Designing a minibinder against DarP

A phenylalanine on a helix of DarP sits at the middle of this binding site, with a tyrosine and several arginines around it. The target is the dual-action ribosomal maturation protein DarP from Cellvibrionales, possibly just one domain of it, and the binder has 64 residues. All structures and binding outcomes here are computed predictions, not experimental measurements.

Target sequence: MTDSDIKNNTDNDNNEEDLVSKSQLKRDSHALQDMGSKLVEMPLGQLAKFNLPDNLKDAITEARRLKNREGKRRQLQYIGKLMRTADISFIEETLERMDHQSQTYRQHFMQLETLRDRLISQGNPVIEELMEKYPTADRQQLRNLQRQAARELELKKAPTASKKIFAYLRQLSE

Starting binder: DDEDDDEDFERLPRLLMRLYDILSDFMSSDEKKEFFKYMFDFYETGDPSAAIKFLKKIKARARQ

The two are predicted to dock like this:
């Protein structure tokens, strides 16, 4: 009996296959529109990495030109529809690869900041860690900078050695 | 001019990173990379002006 109450989806318990299908469709439409929005905000040089079909490229270019909020919203909806016929897996993989690279920059910066702070606060144990990790490091330079940075911090002076430590650690990590 | 002596060297970077985290959803991958180039410069020279100008640009775009 297919009382398939598609119109009666107050809680959708009566049609689990319909519920899953409707829920999956809504989720897919949101995901496609979100992907489209990311492509619209992307610098044009990076957009080339996606091998987009011409109709999708044209729609994205138009969305980038639009200043009117309502017009841009409609264009983003249209881009979401065009996404259904594009190579979604490739686009998604490319976005994920680029997002991973962005997180890598943040992670690298935070790691250097943490190393600097640990070096200043802990001294010799961190110097030995750095010598093991970076064989080209100059132990005497690290020790001199660490002592100066710790003294500047204690005396509440300008942290000139702290800046030099960060620059040196960046150099070593390249 | 005491602020340029960076007695608050850690507090300003933390504020900029919090602002970055708030605004990062409005940034492309290249813009996120660009922000960290400015943060590296700030940490090496003590001059935050490029990072601040960049975040103001993103904030203005996000508010339109």
């Amino acid at each position: 009996m297919t009382d398939s109450d598609i119109k009666n989806n107050t809680d959708n318990d009566n049609n689990e296959e319909d519920l899953v299908s409707k829920s999956q469709l809504k989720r897919d439409s949101h995901a496609l529109q979100d992907m489209g929005s990311k492509l619209v905000e992307m610098p044009l040089g990076q957009l080339a990495k996606f091998n987009l079909p011409d109709n999708l490229k044209d729609a994205i270019t138009e969305a980038r030109r639009l200043k009117n909020r309502e017009g841009k919203r409609r264009q983003l909806q249209y881009i979401g529809k065009l996404m259904r016929t594009a190579d979604i897996s490739f686009i998604e993989e490319t976005l994920e690869r680029m997002d991973h690279q962005s997180q890598t920059y943040r992670q690298h910066f935070m790691q250097l900041e943490t190393l600097r702070d640990r070096l200043i606060s802990q001294g010799n144990p961190v110097i030995e860690e750095l010598m093991e990790k970076y064989p080209t490091a100059d132990r005497q330079q690290l020790r001199n900078l660490q002592r100066q940075a710790a003294r500047e911090l204690e005396l509440k002076k300008a942290p000139t050695a702290s800046k030099k430590i960060f620059a040196y650690l960046r150099q070593l990590s390249e | 001019d005491d602020e340029d002596d960076d007695e608050d060297f850690e507090r300003l970077p933390r504020l900029l990173m919090r602002l970055y985290d708030i605004l990062s959803d409005f940034m492309s991958s290249d813009e996120k990379k660009e922000f960290f180039k400015y943060m590296f410069d700030f940490y090496e020279t003590g001059d935050p002006s490029a990072a601040i100008k960049f975040l103001k640009k993103i904030k203005a775009r996000a508010r339109q």

The central residue is the target's Phe109. The binder's second helix lays Phe36, Met39, Phe40 and Tyr43 against it, while Asp21 and Glu44 form salt bridges with the target's Arg106 and Arg170. Mutations are all in the binder, and each variant is compared with the parent sequence, meaning the best design so far.

Pro13Arg with Phe40Ile is predicted to be strongly deleterious. Pro13 has no steady contact with DarP, whereas Phe40 rests against the target's His108, Phe109, Leu112, Phe166 and Arg170. The variant has no reliable docking position. A shorter, branched isoleucine may fill that patch poorly, but replacing a helix proline could also reshape the binder.

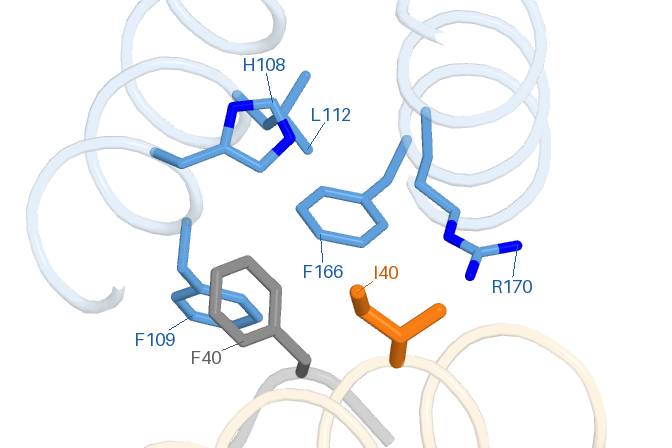
Phe40Ile near the target's His108, Phe109, Leu112, Phe166 and Arg170, with the old side chain gray, the new one orange and target residues blue. Dashes in these pictures mark polar contacts in a single prediction; the text follows the consensus of the predictions, so the two can differ.

With Phe36Arg, the modelled interaction gets much weaker. The original ring lies against the target's Tyr105, Arg106 and Phe109, and without it no convincing complex forms. Arginine probably both sacrifices aromatic packing and brings a positive charge up against Arg106.

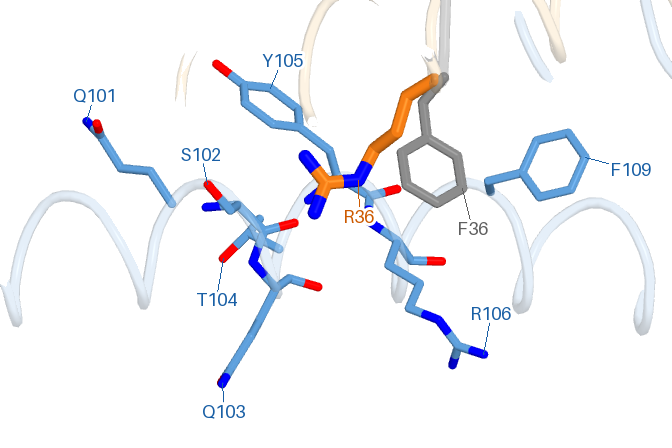
Phe36Arg overlaid on the parent pose, near the target's Tyr105, Arg106 and Phe109.

Gly46Gln is expected to give a far weaker binder. This loop glycine only grazes the target's Lys163, so lost contacts hardly explain why the variant cannot be placed with confidence. The loop may need a backbone conformation that glycine adopts most easily.

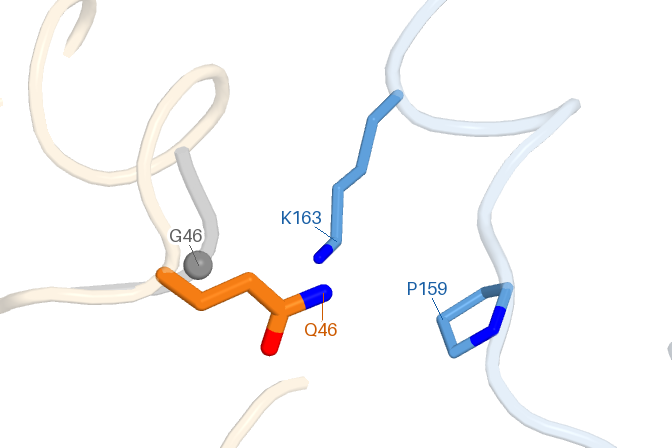
Gly46Gln beside the target's Pro159 and Lys163.

Glu44Asp is predicted to be highly deleterious. Glu44 lies along the target's Phe166 and Ala167 and pairs with Arg170; with aspartate, the binding mode becomes uncertain. The charge is unchanged, so the likely costs are shorter reach and aspartate's poorer fit in a helix.

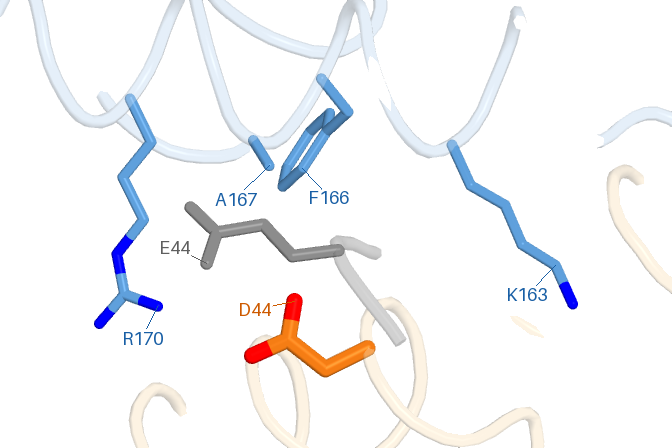
Glu44Asp with the target's Lys163, Phe166, Ala167 and Arg170.

Phe26His together with Tyr43His makes the modelled interaction stronger. Neither residue at position 26 touches DarP steadily. His43 keeps the tyrosine's packing on the target's Phe109, Glu113 and Phe166 and its hydrogen bond to Glu113, but gives up contact with Arg116. Elsewhere, the binder's Asp41 gains a salt bridge to Arg170. The smaller ring may let the helix settle differently, though neither mutation can be credited alone. Both enter the parent sequence.

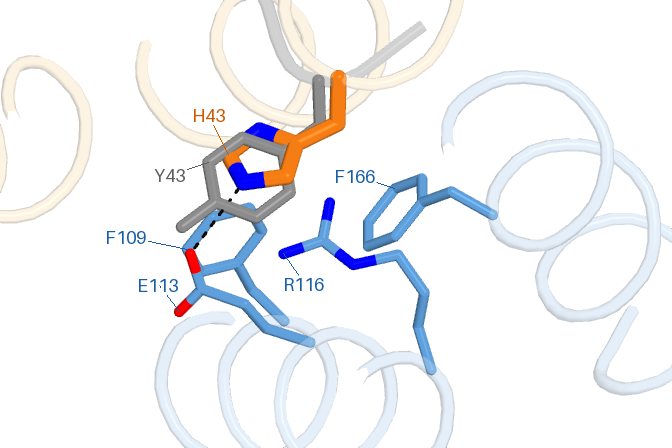
Tyr43His with the target's Phe109, Glu113, Arg116 and Phe166.

Lys32Val is predicted to be beneficial. In the current parent, the lysine contacts only the target's Ser102, while valine reaches Tyr105 as well, plausibly giving that ring a compact nonpolar neighbour. The binder's His26 also gains a hydrogen bond to the backbone of DarP's Glu41, and its Arg61 meets Pro43. In exchange, binder Ser29 loses its packing on Met98, and binder Asp30 its hydrogen bond to Gln46. Val32 is carried forward.

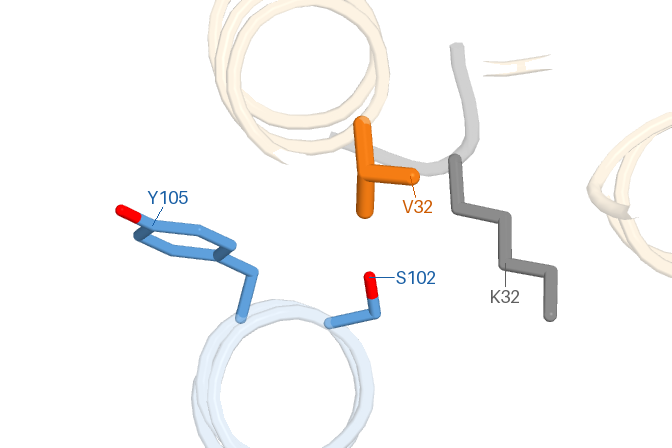
Lys32Val beside the target's Ser102 and Tyr105.

The Asp4Leu and Asp6Tyr variant is expected to be a much weaker binder. Asp4 makes no lasting contact, and Asp6 merely brushes the target from Lys156 to Pro159. Those marginal contacts do not account for the loss of a dependable pose.

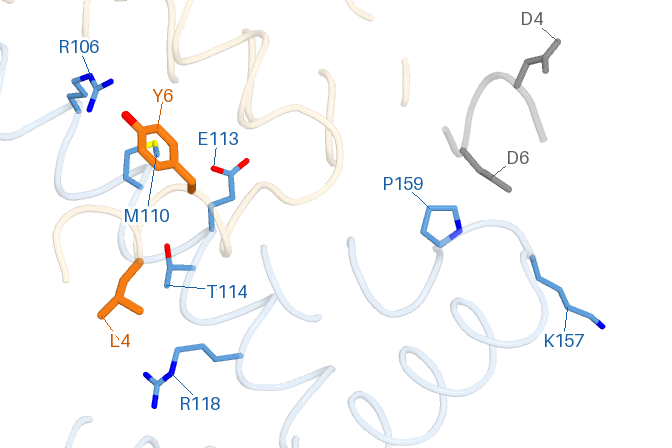
Asp4Leu and Asp6Tyr overlaid on the parent pose, with target residues including Arg106, Glu113, Lys157 and Pro159.

Combining Met27Phe and Ser29Ile weakens the modelled interaction sharply. Met27 only skims the target's Pro43, but Ser29 now hydrogen-bonds to Gln101. Isoleucine has no side-chain group for such a bond, which may be why no clear complex emerges, although the new phenylalanine could contribute.

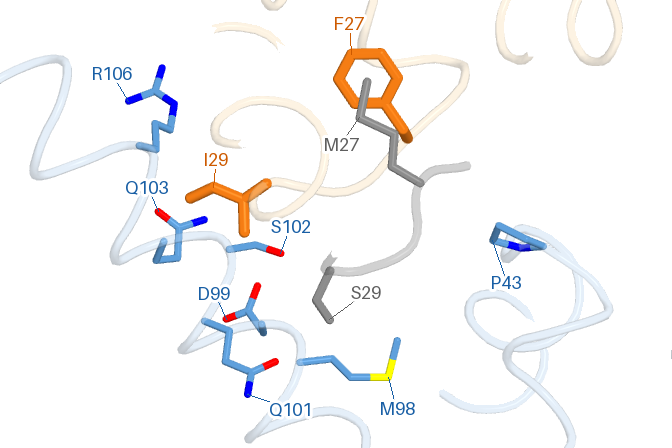
Met27Phe and Ser29Ile overlaid on the parent pose, near the target's Pro43, Met98, Gln101 and Ser102.

Lys33Leu is predicted to be very deleterious. Lys33 rests on the target's Tyr105, and the leucine variant finds no well-defined pose. Perhaps a slender, flexible chain can lie along the ring and keep its charge in water, in a way branched leucine cannot imitate.

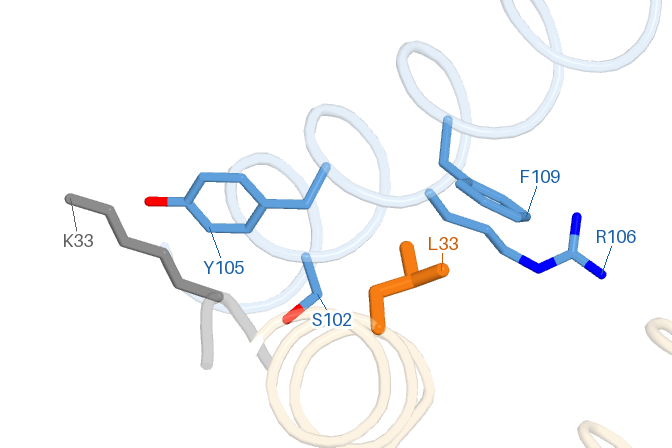
Lys33Leu overlaid on the parent pose, near the target's Ser102, Tyr105, Arg106 and Phe109.

Under Glu10Ile, the modelled interaction becomes far weaker. Glu10 has no persistent partner on DarP, yet the variant's placement is unreliable. The contacts offer no explanation, and an effect on the binder's first helix is only a guess.

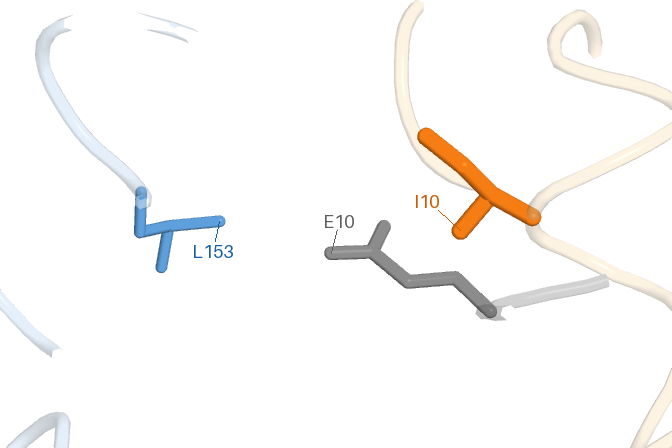
Glu10Ile overlaid on the parent pose, with the target's Leu153.

Asp6Tyr paired with Ser28Thr is predicted to be roughly neutral. Tyr6 packs against the target's Leu153 and Pro159, where aspartate made only glancing contact, and Thr28 adds Pro43 to the serine's contact with Gln46. More contact at the edges brings no evident gain, and the parent sequence stays. Tyr6 can be tolerated, then, at least in this pairing.

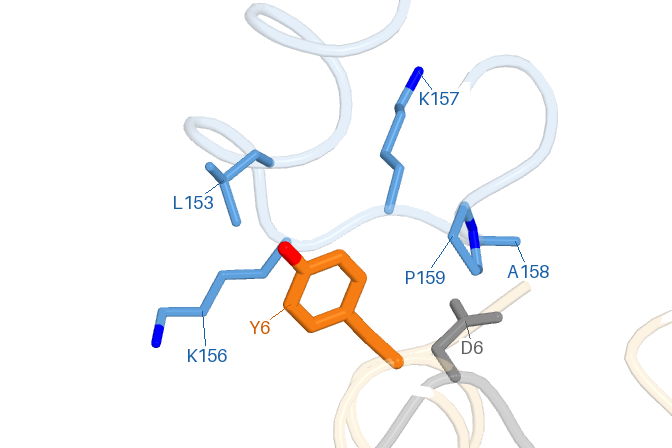
Asp6Tyr near the target's Leu153 and the stretch from Lys156 to Pro159.

Val32Phe plus His43Lys is expected to make a substantially weaker binder. Val32 sits against the target's Ser102 and Tyr105, and His43 against Phe109, Glu113 and Phe166; the double mutant has no trustworthy pose. Phenylalanine may be too bulky for the first spot, while lysine takes a ring away from the second and could put a positive charge near Arg116. Either could be responsible.

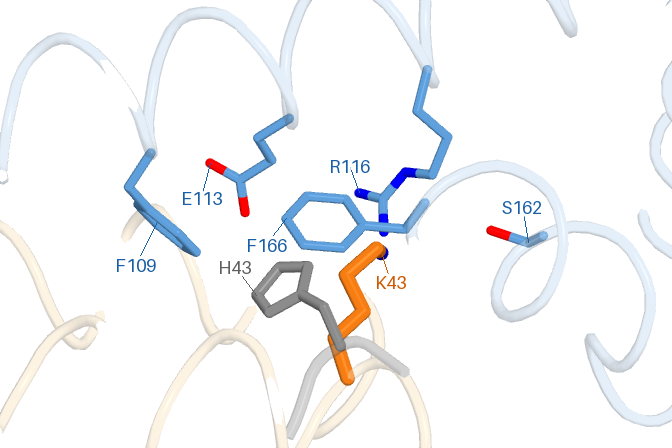
His43Lys overlaid on the parent pose, near the target's Phe109, Glu113, Arg116 and Phe166.

Met17Ala is predicted to be severely deleterious. Met17 extends from the first helix to the target's Arg106 and Phe109, and trimming it leaves the docking unresolved. Alanine is presumably too short to cover this side of the central patch.

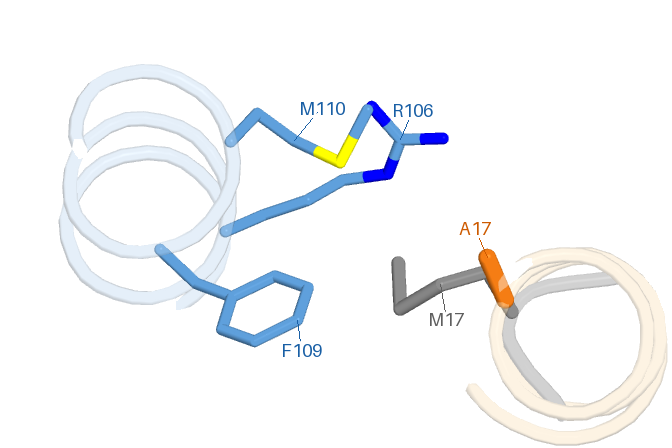
Met17Ala overlaid on the parent pose, near the target's Arg106, Phe109 and Met110.

With His43Glu and Glu44Tyr, the modelled interaction is much weaker. Glu43 still packs on the target's Phe109 and Phe166 and gains a salt bridge to Arg116, but the hydrogen bond to Glu113 gives way to a close approach of like charges. Tyr44 lies on Phe166 and Ala167 and offers Arg170 a hydrogen bond in place of a salt bridge. The binder also loses the Asp41 salt bridge and the hydrogen bonds from His26 and Ser29. Its Met17 and Tyr20 gain packing on Met110 and Arg106 respectively, but that apparently cannot offset the poorer charge matching.

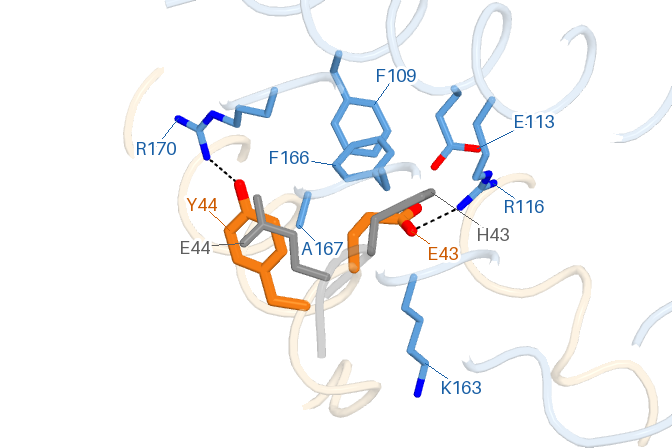
His43Glu and Glu44Tyr with the target's Phe109, Glu113, Arg116, Phe166 and Arg170.

Asp4Leu with Phe40Met is expected to yield a stronger binder. Position 4 has no steady target contact before or after. Met40 retains the phenylalanine's contacts with the target's His108, Phe109, Phe166 and Arg170 but lets go of Leu112, and the binder's Glu44 now packs against Arg170 as well as pairing with it. A flexible, unbranched chain may suit this patch better than a rigid ring or the earlier isoleucine, though neither replacement was tested alone. Both mutations join the parent sequence.

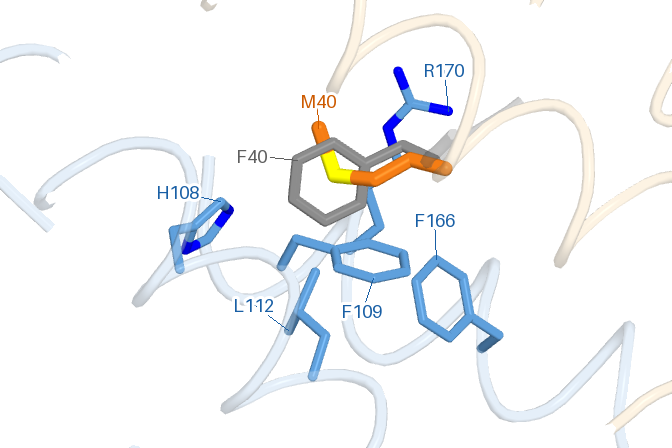
Phe40Met among the target's His108, Phe109, Leu112, Phe166 and Arg170.

Asp6Tyr with Ser29Leu is predicted to be markedly deleterious. Asp6 has no steady contact in this parent, Ser29 bonds to the target's Gln101, and the variant cannot be docked convincingly. The earlier isoleucine points toward the loss of serine as the cause, but Tyr6 has also fared badly alongside Leu4, which is present here.

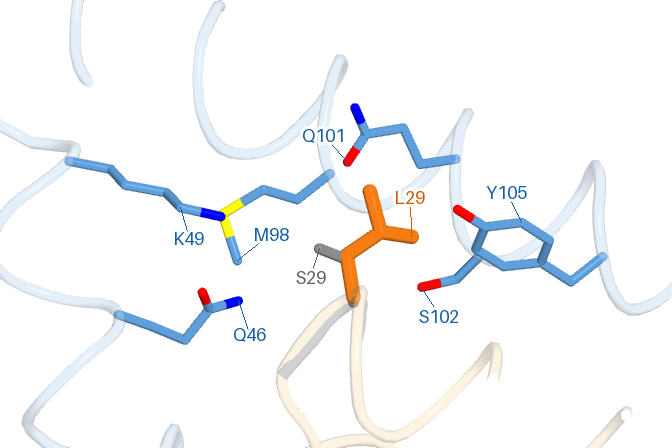
Ser29Leu overlaid on the parent pose, near the target's Gln46, Met98, Gln101 and Ser102.

The best design overall carries Asp4Leu, Phe26His, Lys32Val, Phe40Met and Tyr43His. It is expected to be a far stronger binder than the starting sequence, and its interface is predicted with confidence.

Final binder: DDELDDEDFERLPRLLMRLYDILSDHMSSDEVKEFFKYMMDFHETGDPSAAIKFLKKIKARARQ

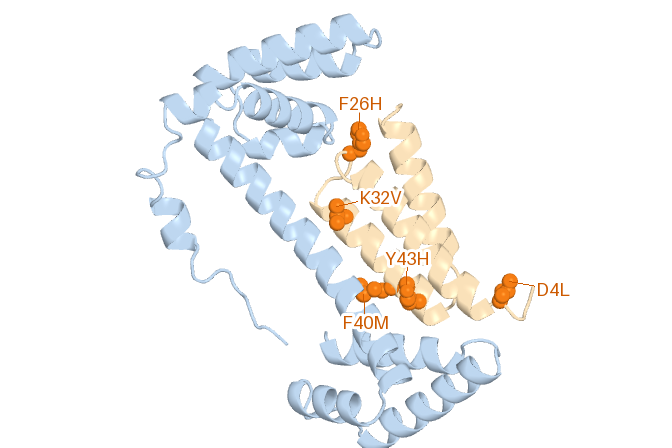
The final complex, with DarP pale blue, the binder pale orange and side chains that differ from the start as orange spheres.

The predictions favor a binder that surrounds DarP's Phe109 with nonpolar side chains: a long one at binder position 17, an aromatic ring at 36, and methionines at 39 and 40. The target's Tyr105 is suited by a compact valine at 32 and a lysine at 33. Position 43 does well with histidine, a ring that both packs and hydrogen-bonds to Glu113. Around this core, the favored design meets the target's Arg106 with Asp21, Arg170 with Asp41 and the full reach of Glu44, Gln101 with Ser29, and the backbone of Glu41 with His26.

The predictions argue against arginine at binder position 36, shortening 17 or 44, and leucine at 33. Charged residues at 43 and large hydrophobic ones at 29 or 32 also look unfavorable, though they appear only in double mutants. Gly46 and Glu10 are best kept too, since replacing either is predicted to be costly despite their having little or no contact with DarP.